Minibinder variants against an Actinomyces Nudix hydrolase domain-containing protein

A proline in a target loop, surrounded by aromatic side chains from the binder, marks this site on a Nudix hydrolase domain-containing protein from Actinomyces. All structures and binding effects here are computed, not measured, and may be mistaken.

Target sequence: MTGAPGSIDRATDRRTERTDGAGTPAVPGRLTSDGRHPVLVPEDWDQYLNASEWSLGGDGLPFRTAARVLVVTRKADMLLLVGHDAADPDHTWVFTPGGGLRPGEDPRAGAVRELAEESGIDVAPSDLEGPVAHREAVFRFATVTCRQDEIFFLLRLPARCPVDRESWTDLERDVVDSIAWWSPHDLRVAQESGREIYPVRLPALAEELAAGWSGEPIDFTDPMDADILTELTVSRPNVPSQPAQGCR

Starting 70-residue minibinder: SLEDLKKEYAKLEYKLFKLYFKNKGNKEKQKIIREKLQEFKRAYVEYHDDEEKLREVVEEMKRVIEEVEQ

Predicted structure:
Amino acid sequence: MTGAPGSIDRATDRRTERTDGAGTPAVPGRLTSDGRHPVLVPEDWDQYLNASEWSLGGDGLPFRTAARVLVVTRKADMLLLVGHDAADPDHTWVFTPGGGLRPGEDPRAGAVRELAEESGIDVAPSDLEGPVAHREAVFRFATVTCRQDEIFFLLRLPARCPVDRESWTDLERDVVDSIAWWSPHDLRVAQESGREIYPVRLPALAEELAAGWSGEPIDFTDPMDADILTELTVSRPNVPSQPAQGCR
Amino acid sequence: SLEDLKKEYAKLEYKLFKLYFKNKGNKEKQKIIREKLQEFKRAYVEYHDDEEKLREVVEEMKRVIEEVEQ
Repeated sequence: MTGAPGSIDRATDRRTERTDGAGTPAVPGRLTSDGRHPVLVPEDWDQYLNASEWSLGGDGLPFRTAARVLVVTRKADMLLLVGHDAADPDHTWVFTPGGGLRPGEDPRAGAVRELAEESGIDVAPSDLEGPVAHREAVFRFATVTCRQDEIFFLLRLPARCPVDRESWTDLERDVVDSIAWWSPHDLRVAQESGREIYPVRLPALAEELAAGWSGEPIDFTDPMDADILTELTVSRPNVPSQPAQGCR
Repeated sequence: SLEDLKKEYAKLEYKLFKLYFKNKGNKEKQKIIREKLQEFKRAYVEYHDDEEKLREVVEEMKRVIEEVEQ
């Protein structure tokens, strides 16, 4: 998890569906006076997102950089979190430890901090291999459409180790169901049966990562995220540029 | 200071790492970026406690990033 109150992972982005007809920040004169996307970002967006991690980008969307850790054992077991949609608790997804960077925090330091907060695993920055992967994510949380760049590090362990949840926030306890070890077989079976696992390519890569990262950077951007990003550049819904009713 | 240089290294490493993905259509440039990332990591491991050497690494990273962005 991100370890920051009000932050959610990439998995909940699937729940918000695309906002058909949403304009881009590049649509002339369409950002609000305080720089928000007028349709996708409400005035009170920063009440739900940790301001130390999030800021408005040039497109008017809250943006942050997040750091994540691919934790894998010699047998290719992976440490992952399971969370659910607060609006649909039967819809769950599986994701990597990690979360938003604090101001001035470098990604490796953030990855170490988030891993410790979410799992109790305490390692030195030098224990992380990488960066090994990157993902561009777009998701919706509490009516706010957000963008996130994710950078992934790799932690290889000899075997599963105990994990704990003592540092979780109340929000994490509300929307995160568990943190647990998954075998590579169980990951593949779960994904084949329809379970949402993020990054999508992760189950296919678990054994390779356990054997050692090749040095080739991995692109974890989900094709569905690419589609959402493309739609964010389309024109706004049909809203007349002048009132047809004449009452304004 | 040495701590400022370590922070700058980390920022530039991330920036160069993202440039790898921005150049997906250019395999030759991606190869150059990957090799430079590996080179800088080796240099950082060796010189992270050496302010003068780390400053040289950081300046080289800036130059590589400028070249790649052209």

That proline is Pro217, and binder residues Phe17, Tyr20 and Phe21 of helix 1 meet it, along with Arg34 of helix 2. The site continues across target strands bearing His134 and Ile151 to the segment from Asp106 to Arg108. Each step changes the reference, the best binder so far, and is compared with it. Changes are carried forward only where stated.

1. Variant F21L is predicted to behave as a severely compromised binder. Phe21 rests against target His134, Pro217, Ile218 and Asp219, whereas the leucine variant cannot be placed reliably. A broad, flat ring probably spans this strand and loop better than a smaller, branched side chain.

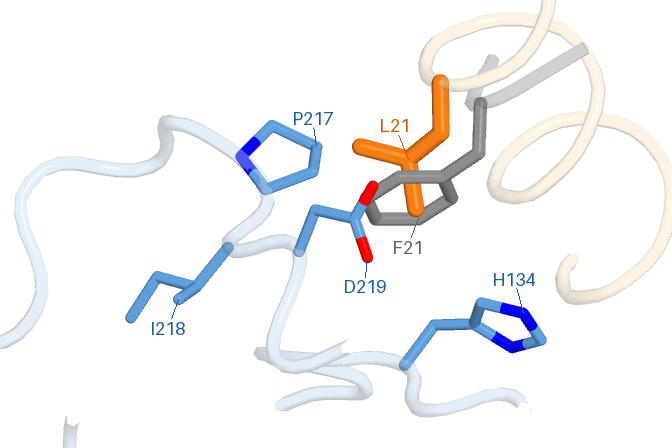
F21L beside target His134, Pro217, Ile218 and Asp219, with the old side chain gray, the new one orange and target residues blue. Here and below, any dashes link polar atoms that lie close in one sampled model; a bond that most other predictions lack is treated as absent in the text.

2. Following Y14R, the binder is expected to bind the target far more weakly. Tyr14, in helix 1, lies against target Thr65, Pro107 and Ile151, and no dependable complex emerges with arginine. This largely nonpolar patch may accommodate a charge poorly.

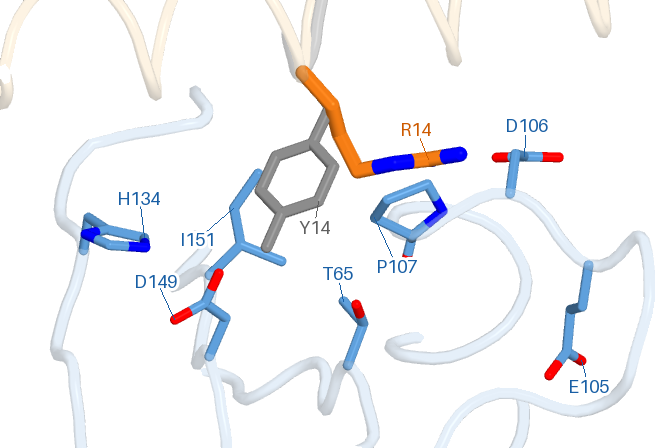
Y14R laid onto the reference pose, near target Thr65, Pro107 and Ile151.

3. Together, K18M, Y20H and R34G appear highly detrimental to predicted binding. In helix 1, Met18 trades lysine's salt bridge with target Asp149 for packing against His134 and Ile151. His20 keeps target Pro217 but loses the hydrogen bond to Glu216, while Gly34 loses the Glu216 salt bridge and only grazes Pro217. The binder shifts, and no single change can be blamed.

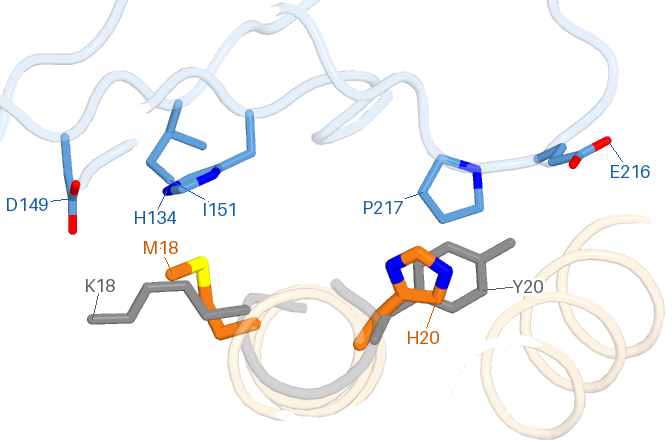
K18M and Y20H with target His134, Asp149, Ile151, Glu216 and Pro217.

4. The E13S, F17D, K24S variant binds the target far worse, according to the prediction. In the reference, Glu13 touches target Pro131, Phe17 covers Pro131 through His134 plus Ile151 and Pro217, and Lys24 pairs with target Asp219. The variant has no trustworthy pose. Burying aspartate in place of Phe17 is a plausible cause, though this step does not isolate it.

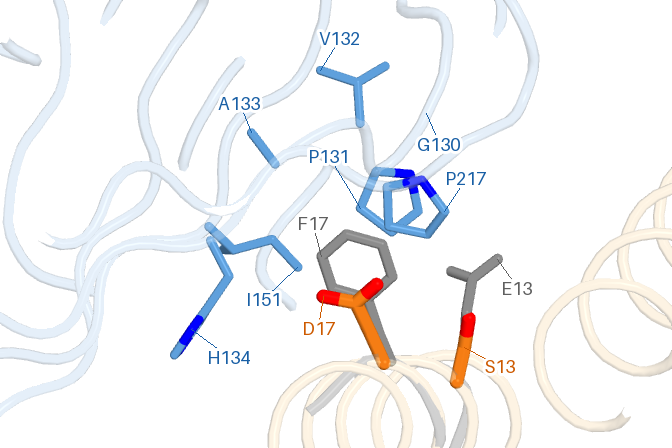
F17D and E13S laid onto the reference pose, near target Pro131, His134, Ile151 and Pro217.

5. Variant R34N is modelled as an improved binder and becomes the reference. Arg34 formed a salt bridge with target Glu216. Asn34 instead hydrogen-bonds to the target backbone at Gly215 and stays against Pro217. The short amide may fit this loop with less loss of flexibility, apparently enough to offset binder Lys18 also losing its salt bridge to target Asp149.

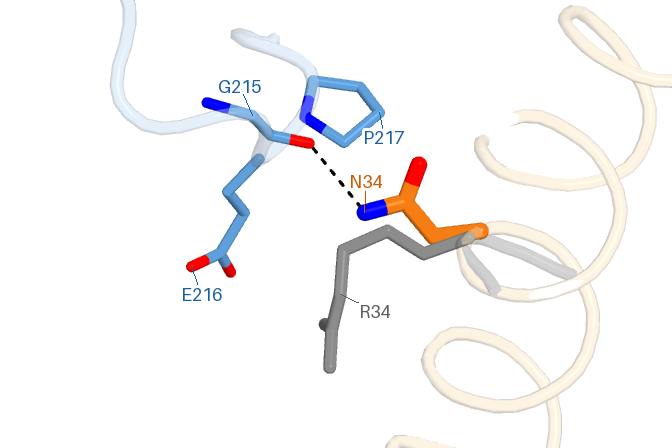
R34N with target Gly215, Glu216 and Pro217.

6. Following F17L, Y20M and F21K, computed binding is much weaker. These changes remove the binder's aromatic rings around target Pro217, and the binding mode becomes uncertain. Loss of their shared packing surface is a likely reason, but the individual effects cannot be separated.

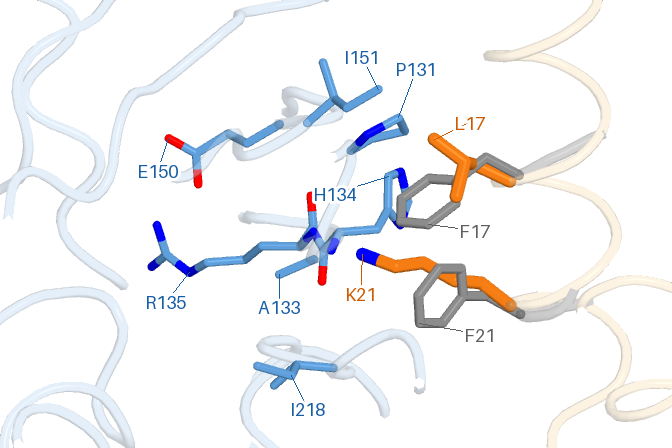
F21K and F17L laid onto the reference pose, near target Pro131, His134, Ile151 and Ile218.

7. Y20R appears strongly detrimental to modelled binding. Binder Tyr20 leans on target Pro217, and the arginine variant yields no convincing placement. Aromatic faces pair well with proline rings, an arrangement that a flexible, charged side chain may fail to reproduce.

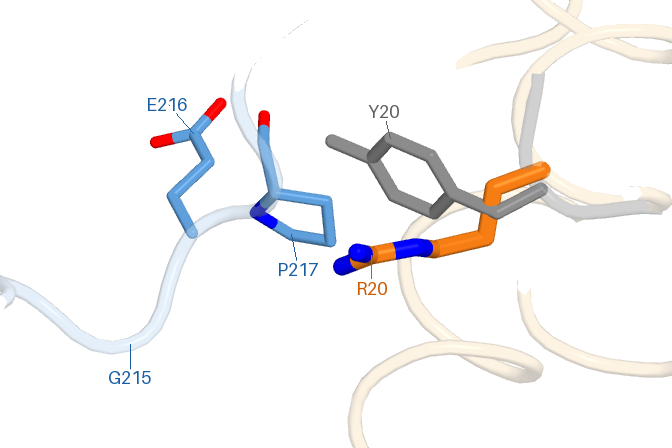
Y20R laid onto the reference pose, near target Gly215, Glu216 and Pro217.

8. The K24I variant is predicted to bind much worse. Lys24, in the loop after helix 1, forms a salt bridge with target Asp219, which isoleucine scarcely reaches. A nonpolar group may suit this acidic edge poorly. However, binder Lys18 regains its pairing with target Asp149, so the contacts do not fully explain so large a drop.

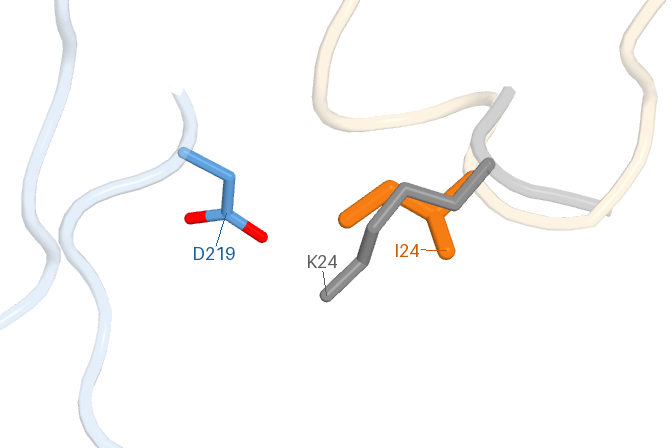
K24I with target Asp219.

9. Variant F17L behaves in the model as a badly compromised binder. Phe17 sits centrally, between target Pro131, His134, Ile151 and Pro217, and leucine leaves the complex poorly defined. Because leucine is also hydrophobic, the ring's size and shape probably matter here.

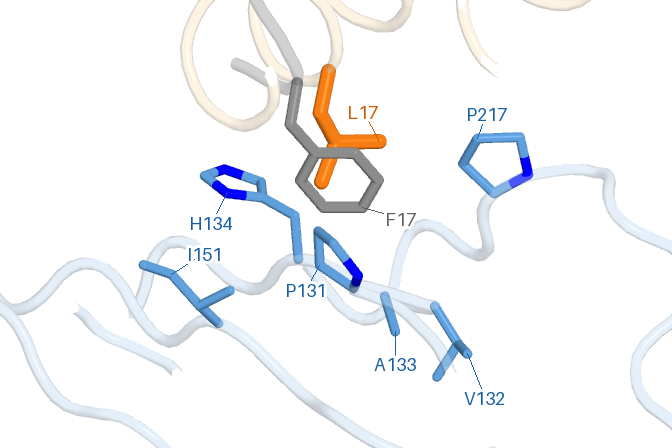
F17L with target Pro131 through His134, Ile151 and Pro217.

10. Following F17Y, Y20D and K41N, the binder is predicted to bind far more weakly. Phe17 gains a hydroxyl in a close-packed spot, and the ring of Tyr20 gives way to a charge beside target Pro217. Lys41, in helix 2, had hydrogen-bonded to the target backbone at Gly130. Any of these changes could contribute, and there is no reliable structure to distinguish them.

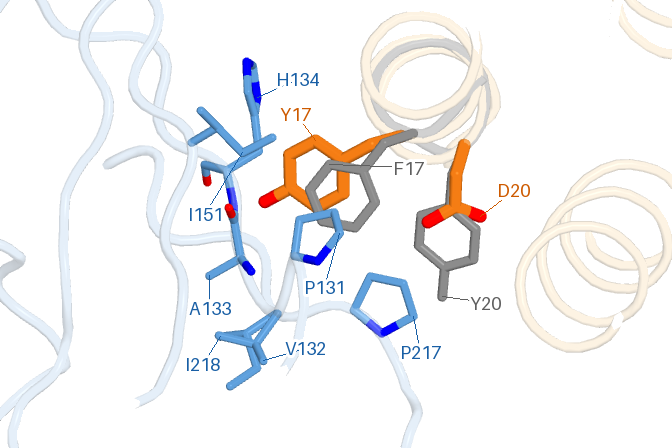
F17Y and Y20D laid onto the reference pose, near target Pro131, His134, Ile151 and Pro217.

11. Y20V appears very detrimental to computed binding. Valine still touches target Pro217, but binder Phe17 loses target His134 and binder Lys41 loses its bond to the Gly130 backbone. As with arginine, the result suggests that the tyrosine ring helps seat the binder in a way that mere contact does not.

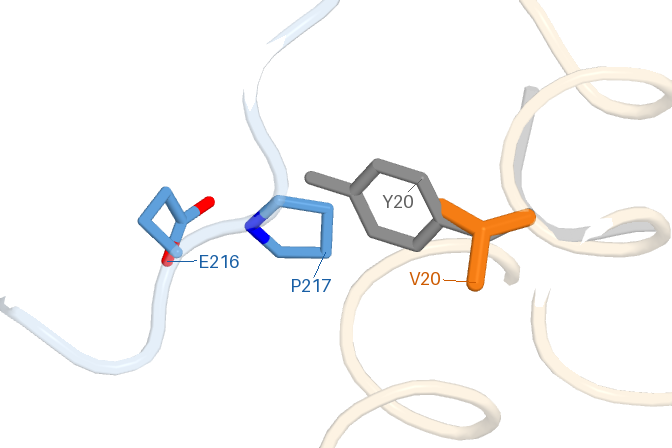
Y20V with target Glu216 and Pro217.

12. The Y14Q variant is expected to bind worse. Gln14 retains target Pro107 but gives up Thr65 and Ile151. The penalty is milder than with arginine, consistent with a patch that prefers a ring and tolerates a neutral replacement better than a charged one.

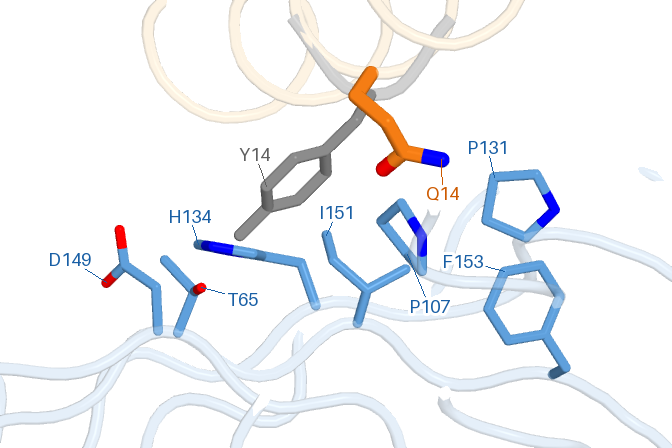
Y14Q with target Thr65, Pro107, Ile151 and their neighbours.

13. The variant combining G25N, H48Y and V57I is predicted to be an improved binder, and all three changes enter the reference. Loop residue Tyr48 reaches target Ser126, where histidine made no lasting contact. Positions 25, in a loop, and 57, in helix 3, still have no consistent target partner. Elsewhere, binder Ala10, Lys11 and Gln38 gain contacts with target Arg108, Asp106 and Gly215 respectively, while Lys24 loses its salt bridge and Lys41 its backbone bond. Tyr48 may help by extending the interface, but the credit belongs to the set.

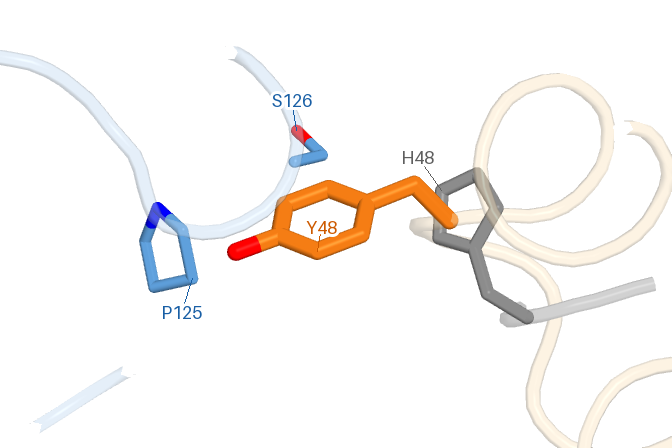
H48Y with target Pro125 and Ser126.

14. Following K11N, F21R and K41V, modelled binding is far weaker. In the reference, Lys11 and Lys41 touch target Asp106 and Arg108, and Phe21 bridges target His134 and the Pro217 loop. The variant's position is unresolved. Losing the ring at 21 could be enough, judging by step 1, although the other changes may add to it.

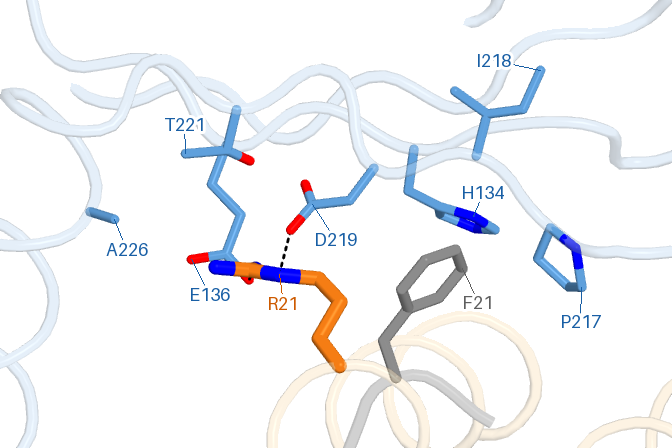
F21R with target His134, Glu136, Pro217, Ile218 and Asp219.

15. A10S appears beneficial to predicted binding and joins the reference. In helix 1, Ser10 keeps alanine's packing against target Asp106 and Arg108 and adds hydrogen bonds to Asp106 and the Arg108 backbone. A small hydroxyl seems well matched to the polar groups at the start of this target helix. Binder Lys41 also bonds to the target backbone at Leu128, and binder Tyr44 meets Arg108.

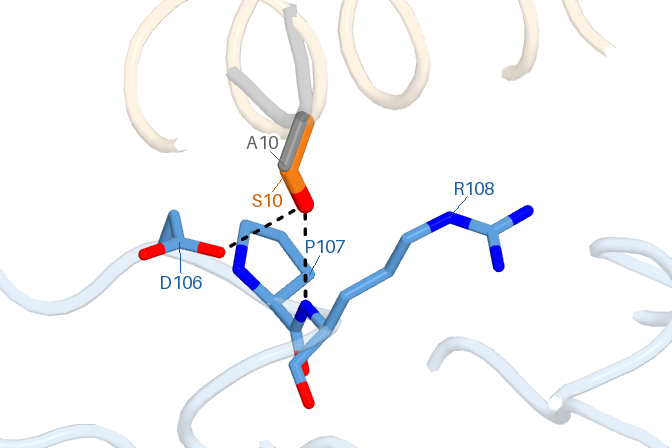
A10S with target Asp106, Pro107 and Arg108.

16. The S10G, Y14F, N34F variant is computed to bind much worse. Gly10 loses serine's hydrogen bonds and only brushes target Asp106 and Pro107. Phe14 keeps tyrosine's partners and adds target Asp149, while Phe34 lies against target Gly215 and Pro217 without asparagine's backbone bond. The missing hydrogen bonds are a reasonable explanation, but none of the changes is isolated.

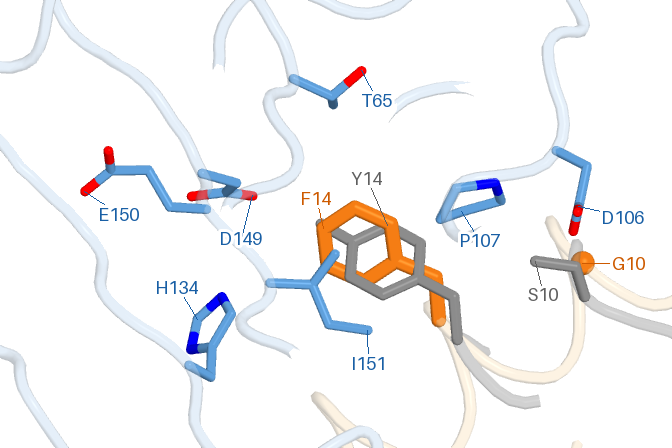
Y14F and S10G with target Thr65, Asp106, Pro107, Asp149 and Ile151.

17. Variant S10Q is predicted to be a greatly compromised binder. Gln10 touches target Asp106 but makes none of serine's hydrogen bonds. Binder Lys7 and Lys11 also lose Asp106, and Lys11 loses its bond to the target backbone at Gly104. Glutamine is probably too long for a space that accepts alanine and serine.

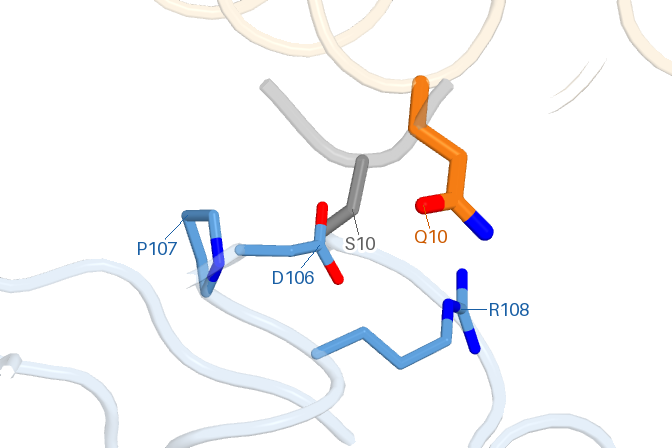
S10Q with target Asp106, Pro107 and Arg108.

18. Following K7Q, the binder is expected to bind about as strongly as before, and the reference keeps Lys7. Either side chain rests against target Asp106 from helix 1, suggesting that a positive charge adds little here.

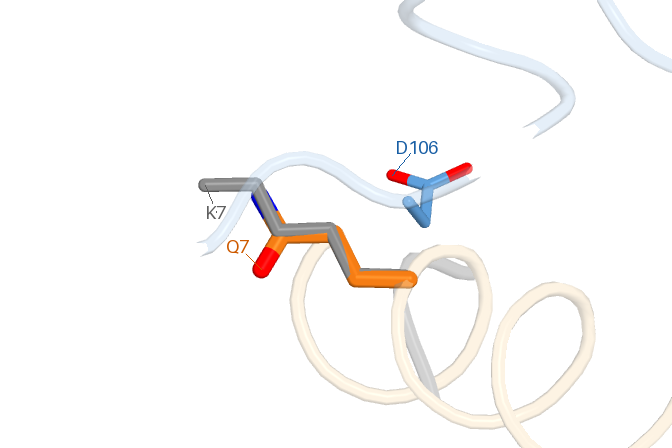
K7Q with target Asp106.

The best design overall is the step 15 variant, which carries A10S, G25N, R34N, H48Y and V57I. Its modelled interface is confident, and its predicted binding is far better than that of the start.

Final sequence: SLEDLKKEYSKLEYKLFKLYFKNKNNKEKQKIINEKLQEFKRAYVEYYDDEEKLREIVEEMKRVIEEVEQ

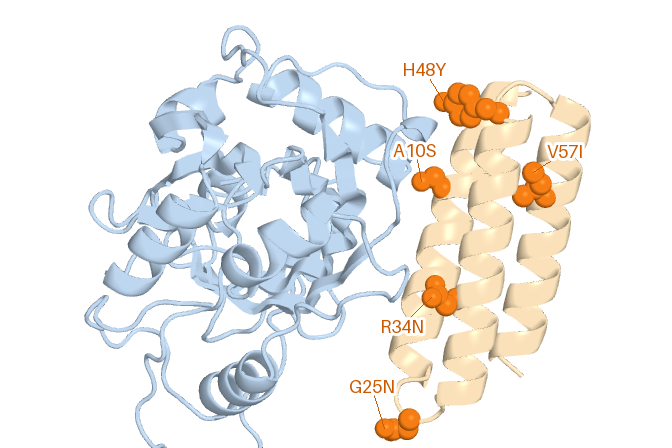
The final complex, with the target pale blue, the binder pale orange and side chains that differ from the start as orange spheres.

Against this target, the predictions favor an aromatic face on binder helix 1: Tyr14 against target Thr65, Pro107 and Ile151, Phe17 across the central strands, and Tyr20 and Phe21 around target Pro217. On either side they favor compact hydrogen-bonding residues, with Ser10 meeting target Asp106 and the Arg108 backbone, and Asn34 meeting the target backbone at Gly215. In the binder's loops, lysine is preferred to isoleucine at 24, and Tyr48 is supported only together with Asn25 and helix residue Ile57. Binder position 7 accepts lysine or glutamine. The predictions argue against a long side chain at 10 and against replacing the helix 1 rings with aliphatic, polar or charged groups.